Scientist: The target is ferrous iron transport protein A from Syntrophorhabdus aromaticivorans.

Target sequence: MKRVLSEEVDQGESKVLPLSAVRSGSEVTLVSIEGGRGVRLKLVGMGLGAGMRITVLNARGSGPCVVIAGNRRLALGRGMAKKILVREETGS

Starting antibody Fv, with each chain numbered sequentially: VH: EVQLLESGGGLVQPGGSLRLSCAASGFTLSSYSMAWVRQAPGKGLEWVSLLFKFSLIGYYADSVKGRFTISRDNSKNTLFLQMNRLRVEDTAVYFCVRAARSLGNAFDLWGRGTLVTVSS VL: DIQMTQSPSTLSASVGDRVTMTCRASQTVYDDLAWYQQKPGKAPKLLIYQASKLQSGIPSRFSGSGSGTEFTLTISSLQPDDVATYYCQQLEARHTFGLGTKVEIK

A model of the two together, with the target as the first chain:
């Protein structure tokens, strides 16, 4: 079981956090998917996997989490977004 | 030294098309998110479109969605805005802008702008 | 869409005055708000990002405050060089600008 590092920005390194907590406009790299086999298969079926770079259009609040993955715009339910761990890009 | 230079503006009739170019110098365009902002004469600023660094598709204001396409050519370090089915209300100075992720995607570098006039 | 309302539309003040202008969002934009200065015939210049952070090279008489739906830009001592139009921009969704506040010297 992977530890979630959501409380504090680590100086000199990117933090890992749930996709649902990411600021709008952030570009992130998918680290891992927490959850059972069914959740993982659903996300793979949507074309999401570890190492993939995505842009978050809207993650916080009450609505679906909207992202861009390559040339596709995807809407993810909040429950699913809480199970996707990502790393924020540093720099530019 | 670090600058954005727009070109391709001009006079066009309603229903016409125009492609704006924005040459970036002093930095690698593909390392940033890039955007277009327009300003109609005597009016305020209006965000038009944004292309995020990792994304292959643009993000658009409702007023231009389906008519305008933002793109870039990394080999030429150049951003483009293809404008189709132009309307009189598209008349504006168009600014090329760089969004800086470290600044919360605020627009930290602006070109001088290029004028697009849509008139019969 | 998130609508941004700036007030006042025009602000006249004397050199040395403390001036404030406001920006209101129709729904929360958290701290995803920027302020820009634009002088006639020129491109805008970034002043403030993430509601309250001062951009490099901007004089310290400029400050921003607020979060959520209400934001303020303050010039602590108005200078002749500050005559311009000021725009707020939310970056939460579709990156909407306010209509601007024009600052003039009396």
């Amino acid at each position: 079981m992977k530890r979630v590092l959501s409380e504090e920005v680590d100086q000199g390194e990117s933090k890992v956090l749930p996709l649902s907590a990411v600021r709008s406009g952030s570009e992130v790299t998918l680290v891992s998917i927490e959850g059972g086999r069914g959740v993982r298969l659903k996300l793979v079926g949507m074309g999401l996997g570890a190492g993939m770079r995505i842009t978050v259009l809207n993650a916080r609040g009450s609505g679906p989490c909207v992202v861009i993955a390559g040339n596709r715009r995807l809407a993810l339910g909040r429950g699913m977004a809480k199970k996707i761990l990502v790393r924020e890009e540093t720099g530019s | 030294e670090v600058q954005l230079l727009e070109s391709g503006g001009g006079l066009v009739q309603p229903g016409g098309s125009l492609r704006l170019s924005c040459a970036a110098s002093g930095f690698t365009l593909s390392s940033y998110s890039m955007a277009w902002v327009r300003q109609a004469p005597g009016k305020g600023l209006e965000w038009v479109s944004l292309l995020f660094k990792f994304s292959l598709i643009g993000y658009y204001a409702d007023s231009v969605k389906g008519r305008f396409t933002i793109s870039r050519d990394n080999s030429k370090n150049t951003l483009f805005l293809q404008m189709n089915r132009l309307r009189v209300e598209d008349t504006a100075v168009y600014f090329c802008v760089r969004a800086a992720r470290s600044l919360g995607n605020a627009f930290d570098l602006w070109g001088r702008g290029t004028l697009v006039t849509v008139s019969s | 869409d998130i609508q941004m309302t700036q007030s006042p539309s025009t602000l006249s003040a004397s050199v040395g005055d403390r001036v404030t202008m406001t920006c209101r969002a129709s729904q929360t934009v958290y701290d995803d708000l920027a302020w820009y200065q634009q002088k006639p015939g020129k491109a805008p210049k970034l002043l403030i990002y993430q509601a309250s952070k001062l951009q490099s090279g901007i004089p310290s008489r400029f400050s921003g405050s607020g979060s959520g739906t209400e934001f303020t830009l303050t010039i602590s001592s108005l200078q002749p060089d500050d005559v311009a139009t000021y725009y707020c921009q939310q970056l939460e969704a579709r990156h909407t600008f306010g209509l601007g506040t024009k600052v003039e010297i009396k």

Colleague: All the structures and binding outcomes here come from computational prediction, not measurement.

Scientist: The first variant is VH R101Q, in CDR-H3. The arginine lies along the target's C-terminal tail, hydrogen bonding to the backbone of Glu89, Gly91 and Ser92. What does glutamine do?

Colleague: It is expected to help, and becomes the reference. Gln101 keeps the backbone bond to Ser92, rests against target Ser26 and bonds to the Glu27 backbone. A shorter, neutral amide seems to suit the edge of this strand.

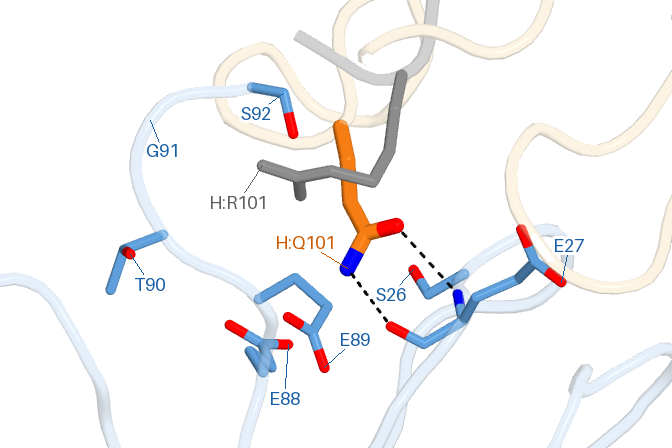
VH R101Q near target Ser26, Glu27 and the Glu88 to Ser92 tail, with the old side chain gray, the new one orange and target residues blue. Dashes in these pictures mark polar contacts in a single prediction; the text counts only contacts that most of the models share.

Scientist: What about VH F54I, in CDR-H2? The phenylalanine touches target Glu27, Arg53 and Glu89, and its backbone bonds to Glu27.

Colleague: That is predicted to be deleterious. Isoleucine keeps the Glu27 and Arg53 contacts but misses Glu89, perhaps because it covers less surface than the ring in this setting.

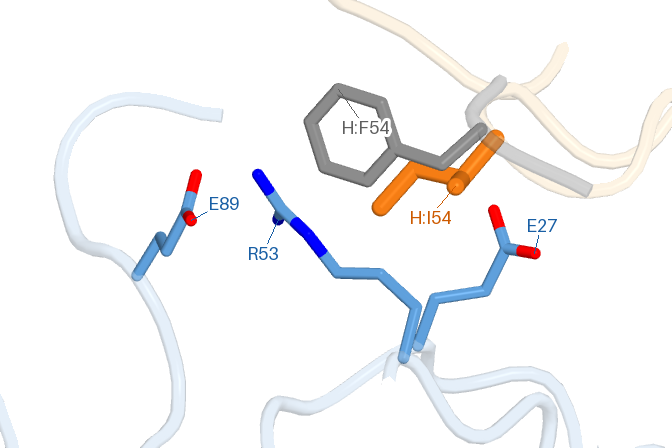
VH F54I beside target Glu27, Arg53 and Glu89.

Scientist: And VH F54V, replacing the same ring?

Colleague: Valine is also expected to hurt. It makes the same contacts as isoleucine and likewise falls short of Glu89. VH Phe54 stays.

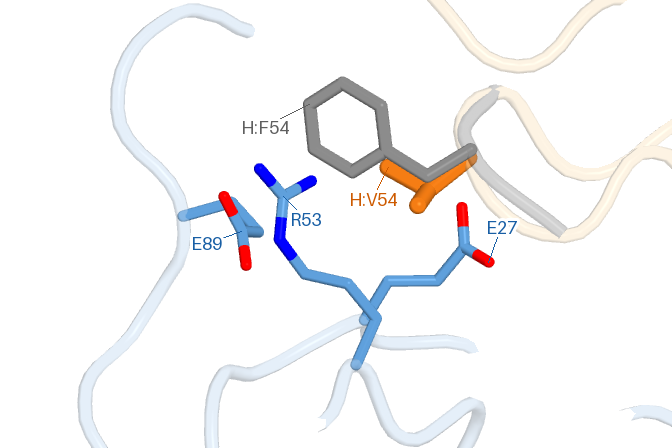
VH F54V with target Glu27, Arg53 and Glu89.

Scientist: Take VH Q101E, where the glutamine meets target Ser26, Glu27 and Ser92.

Colleague: The prediction is strongly deleterious, and the complex has no reliable binding arrangement. Glutamate has nearly the same shape, but it cannot donate a side-chain hydrogen bond to a backbone carbonyl. Its charge is also probably unwelcome near target Glu27, Glu88 and Glu89.

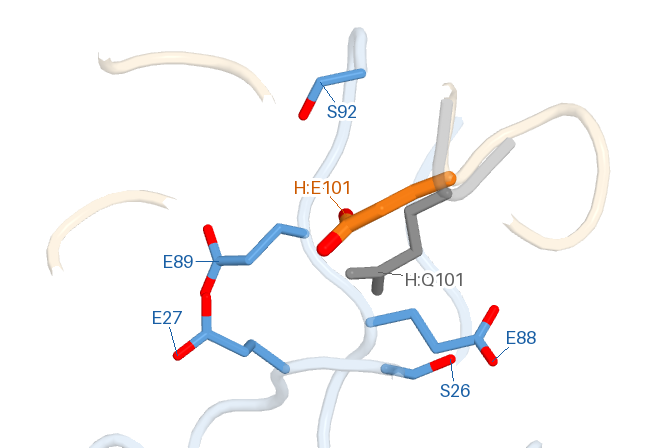
VH Q101E laid onto the earlier design's pose, with target Ser26, Glu27, Glu88, Glu89 and Ser92.

Scientist: In CDR-L1, VL Tyr30 leans on target Arg60 and hydrogen bonds to the Gly61 backbone. How does Y30K fare?

Colleague: It is predicted to be neutral, so the reference stands. Lysine still lies against Arg60 but loses the Gly61 bond, which suggests that neither that bond nor the ring is essential.

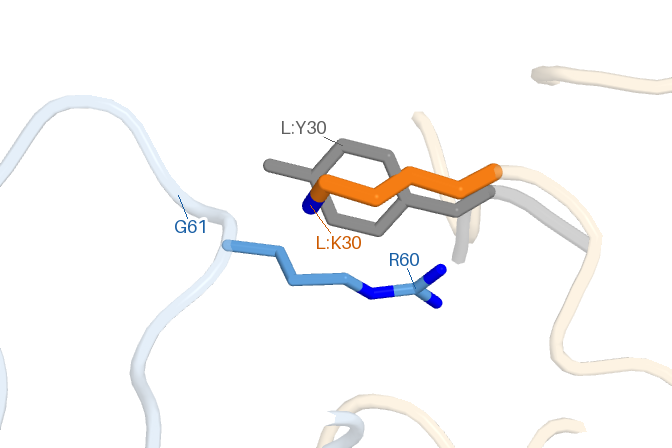
VL Y30K next to target Arg60 and Gly61.

Scientist: Now VH A100R together with VL E92Q. The alanine only grazes target Ser92, while the CDR-L3 glutamate bonds to Ser24 and forms a salt bridge with Arg60.

Colleague: The pair is expected to help, and both changes carry forward. VH Arg100 forms salt bridges with Glu8 and Asp10 in the target's acidic N-terminal stretch, which VH Gly26 and Thr28 now engage too. VL Gln92 gives up its salt bridge but hydrogen bonds to Ser24 and Asn58. Either change could be responsible.

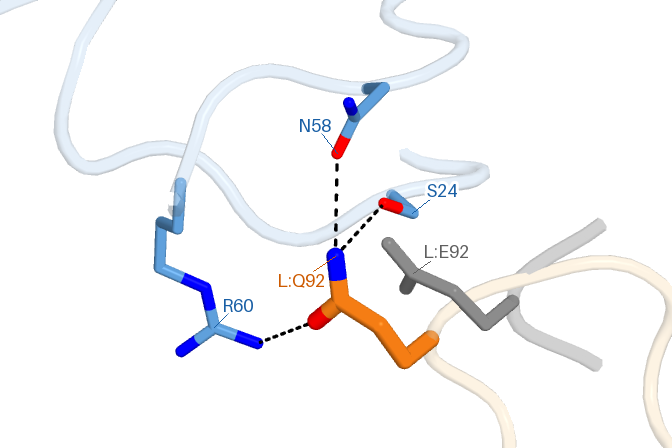
VL E92Q among target Ser24, Asn58 and Arg60.

Scientist: Suppose we combine VH S55H and VH R100E. The serine bonds to target Glu27 and Thr55, and the arginine has those bridges to Glu8 and Asp10.

Colleague: Together they are predicted to be neutral, and neither is kept. Glu100 loses the bridges and only brushes Gly91. His55 retains the Thr55 bond, adds one to the Arg53 backbone and nestles against target Ile54 and Ile68. A gain may offset a loss, or the bridges may matter little.

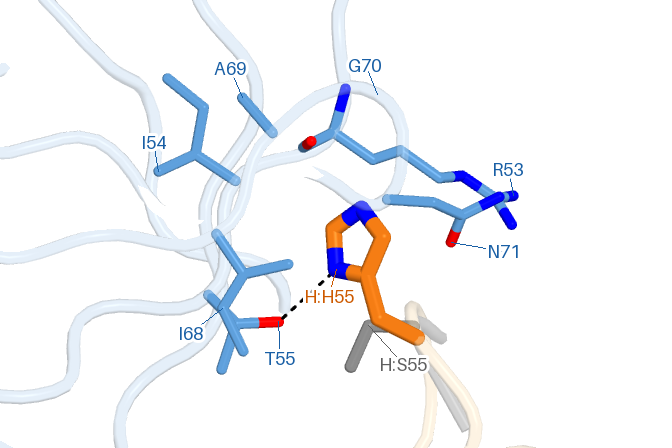
VH S55H with target Arg53 to Thr55 and Ile68 to Asn71.

Scientist: What of VH G104D with VL Y30H? The glycine is at the fringe of target Arg23, and the tyrosine still contacts Arg60 and Gly61.

Colleague: That variant is expected to hurt badly, with no dependable placement on the target. Aspartate near an arginine sounds attractive, but CDR-H3 may need glycine's small size or flexibility here. The tolerance for lysine at VL 30 points that way, though histidine is not cleared.

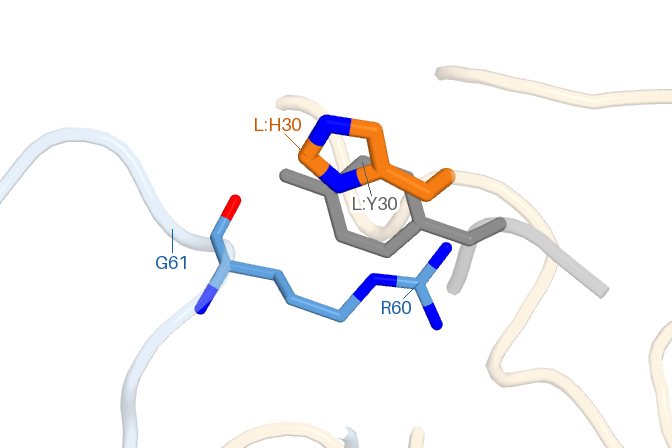
VL Y30H near target Arg60 and Gly61.

Scientist: And VL Y30W alone, putting a larger ring where tyrosine meets those same two residues?

Colleague: No real difference is predicted, and tyrosine stays. Tryptophan covers Arg60 and Gly61 without the hydrogen bond. Apparently several long or aromatic side chains can lie along this arginine.

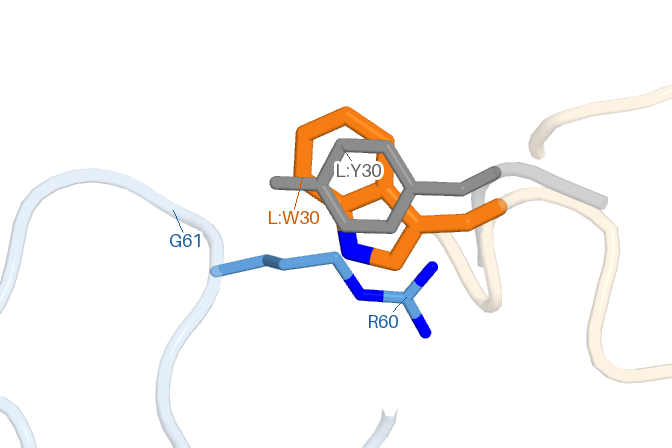
VL Y30W against target Arg60 and Gly61.

Scientist: VL Ala93, in CDR-L3, makes no lasting contact with the target. What happens with A93L?

Colleague: The change is predicted to be beneficial and joins the reference. Leucine reaches target Leu57, while VH Phe52 trades its contact with Leu57 for one with Glu27. Burying hydrophobic surface plausibly outweighs the loss of VL Gln92's bonds to Ser24.

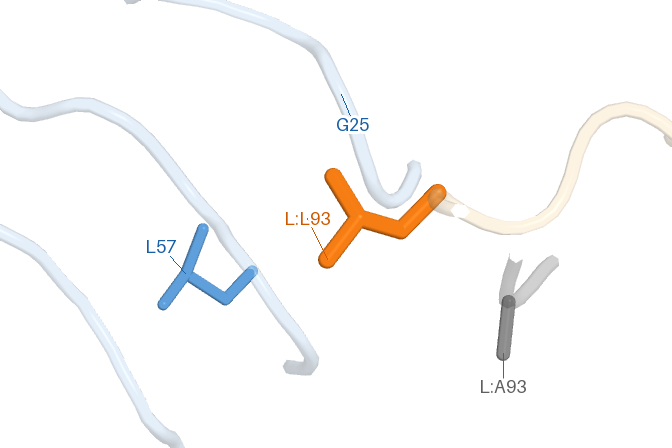
VL A93L with target Gly25 and Leu57.

Scientist: In CDR-H1, VH Ser31 now bonds to the backbone of target Ser92. How about S31G?

Colleague: It comes out neutral in the predictions and is not adopted. Glycine has no persistent contact, so that bond to the very end of the target probably contributes little.

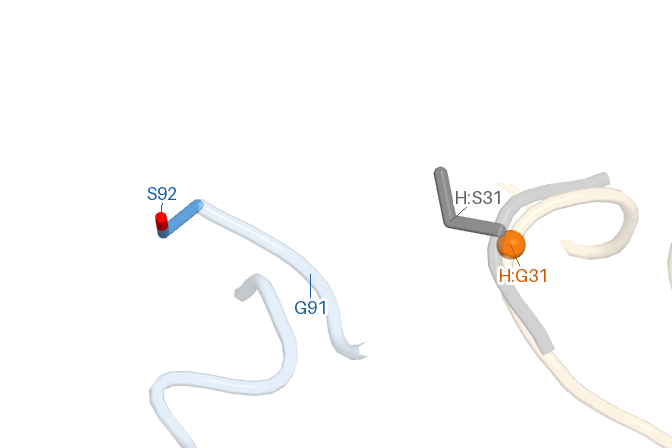
VH S31G near target Gly91 and Ser92.

Scientist: Consider VH S102E plus VL L93W. The serine hydrogen bonds to target Asp10, and the leucine sits against Leu57.

Colleague: These are predicted to be highly deleterious. The antibody shifts on the target, Glu102 ends up beside Thr90, Trp93 scarcely reaches Leu57, and VH contacts with Glu8 disappear. Repulsion from Asp10 and excess bulk at Leu57 are both plausible, but this variant cannot separate them.

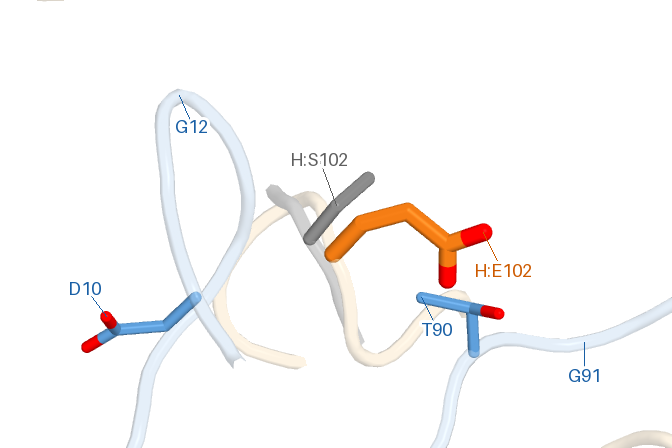
VH S102E with target Asp10, Gly12, Thr90 and Gly91.

Scientist: What does VH F54I do on the current reference? The ring now touches target Ser92 as well as Glu27, Arg53 and Glu89.

Colleague: This time it is predicted to be neutral, and phenylalanine remains. Isoleucine loses Ser92 but does reach Glu89, which it misses in the earlier setting. The cost of removing the ring seems to depend on the surrounding interface.

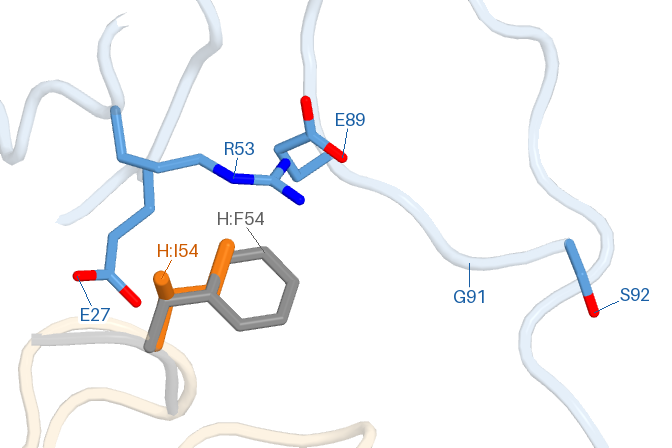
VH F54I amid target Glu27, Arg53, Glu89, Gly91 and Ser92.

Scientist: And VL L91G, where the leucine has only a glancing contact with target Ser24?

Colleague: It is expected neither to help nor to hurt, so leucine stays. Glycine is just as marginal to Ser24, suggesting that this side chain does little at the interface.

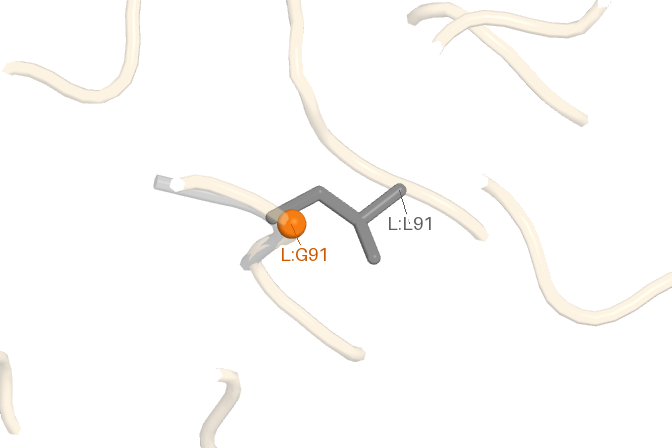
VL L91G, with no target residue close enough to be drawn.

Scientist: Then VH S33H with VH F54I. The CDR-H1 serine has no stable target contact, and the phenylalanine touches Glu27, Arg53, Glu89 and Ser92.

Colleague: This combination is expected to help and becomes the reference. His33 bonds to the target's Gly25 backbone and lies against Glu27, while Ile54 holds Glu27 and Arg53. VH Gln101 gains a bond to Glu88, and VH Asn105 one to Gly25. Since F54I alone is neutral on the same reference, histidine is the likely source of the gain, perhaps by filling an unused space.

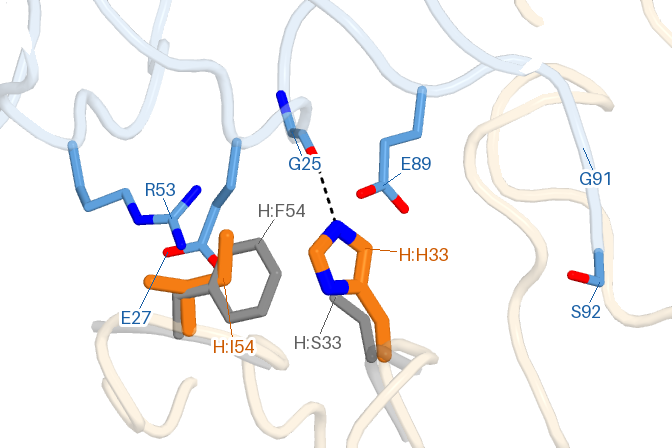
VH S33H and F54I with target Gly25, Glu27, Arg53, Glu89, Gly91 and Ser92.

Scientist: What about VH I54Y? The isoleucine contacts target Glu27 and Arg53, with a backbone bond to Glu27.

Colleague: Tyrosine is predicted to be deleterious, so isoleucine stays. The ring touches both residues, but the backbone bonds from VH 53 and 54 to Glu27 are lost, as are the VH His33 and Phe52 contacts with it. Tyrosine may disturb how the loop seats around that glutamate.

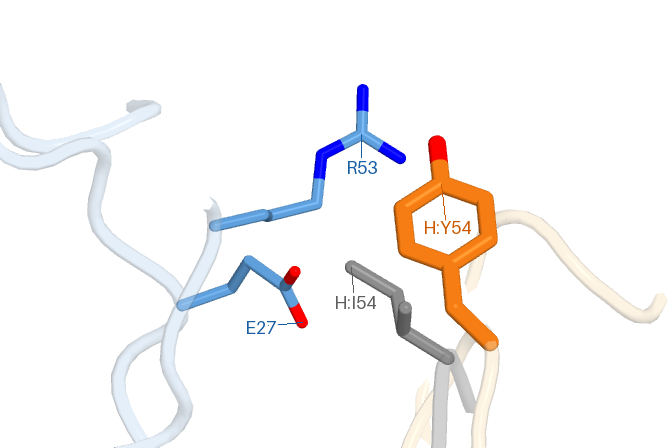
VH I54Y beside target Glu27 and Arg53.

Scientist: And VH Y32S with VL D32S? The tyrosine rests on target Ser92 and bonds to its backbone, while the aspartate forms salt bridges with Arg23 and Arg60.

Colleague: The pair is expected to hurt. VH Ser32 loses steady contact, VL Ser32 keeps only a hydrogen bond to Arg23, and VH Gln101 lets go of Glu88. Lost charge pairing is a reasonable explanation, but the missing ring could matter too.

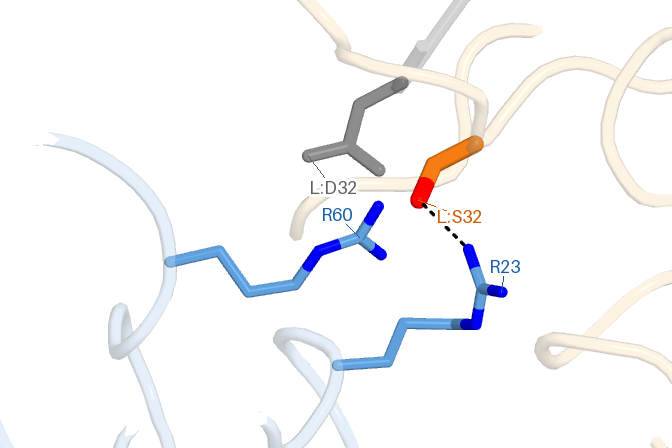
VL D32S with target Arg23 and Arg60.

Scientist: Which design comes out best overall?

Colleague: The one carrying VH S33H, F54I, A100R and R101Q with VL E92Q and A93L. It is predicted to be far better than the start, with a confidently modelled interface.

Final sequences: VH: EVQLLESGGGLVQPGGSLRLSCAASGFTLSSYHMAWVRQAPGKGLEWVSLLFKISLIGYYADSVKGRFTISRDNSKNTLFLQMNRLRVEDTAVYFCVRARQSLGNAFDLWGRGTLVTVSS VL: DIQMTQSPSTLSASVGDRVTMTCRASQTVYDDLAWYQQKPGKAPKLLIYQASKLQSGIPSRFSGSGSGTEFTLTISSLQPDDVATYYCQQLQLRHTFGLGTKVEIK

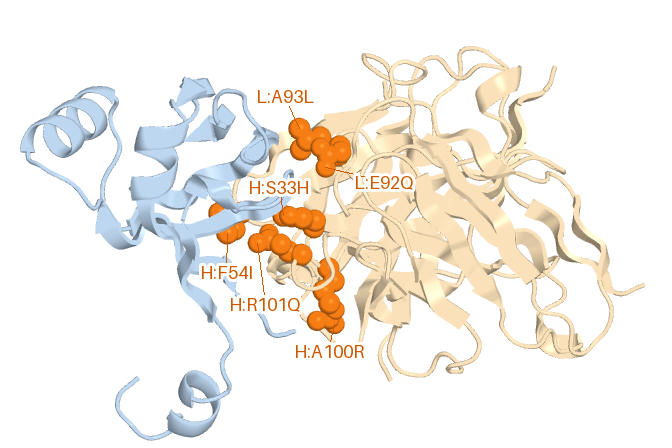
The final complex, with the target pale blue, the binder pale orange and side chains that differ from the start as orange spheres.

Scientist: So what does this target want from a binder?

Colleague: The predictions favor close, largely uncharged contacts around target Ser24 to Glu27. That means glutamine at VH 101, histidine at VH 33, and VH Asn105 bonding to the target backbone. VH Phe52 covers Gly25, Glu27 and Thr55, while the backbone of VH 53 to 55 grips Glu27. Isoleucine suits VH 54 in the final setting, though phenylalanine does better early on.

They also favor leucine at VL 93 against target Leu57, and aspartates at VL 31 and 32 facing Arg23 and Arg60. VH Tyr32 and Arg100 meet target Ser92. The arginine's N-terminal salt bridges are absent from the final model, so they look less dependable. VL 30, VL 91 and VH 31 allow some variation.

The clearest thing to avoid is glutamate at VH 101, along with tyrosine at VH 54 in the final setting. Acids at VH 102 or 104, histidine at VL 30, tryptophan at VL 93 and serine at either position 32 are also suspect, though each is predicted to hurt only as part of a pair.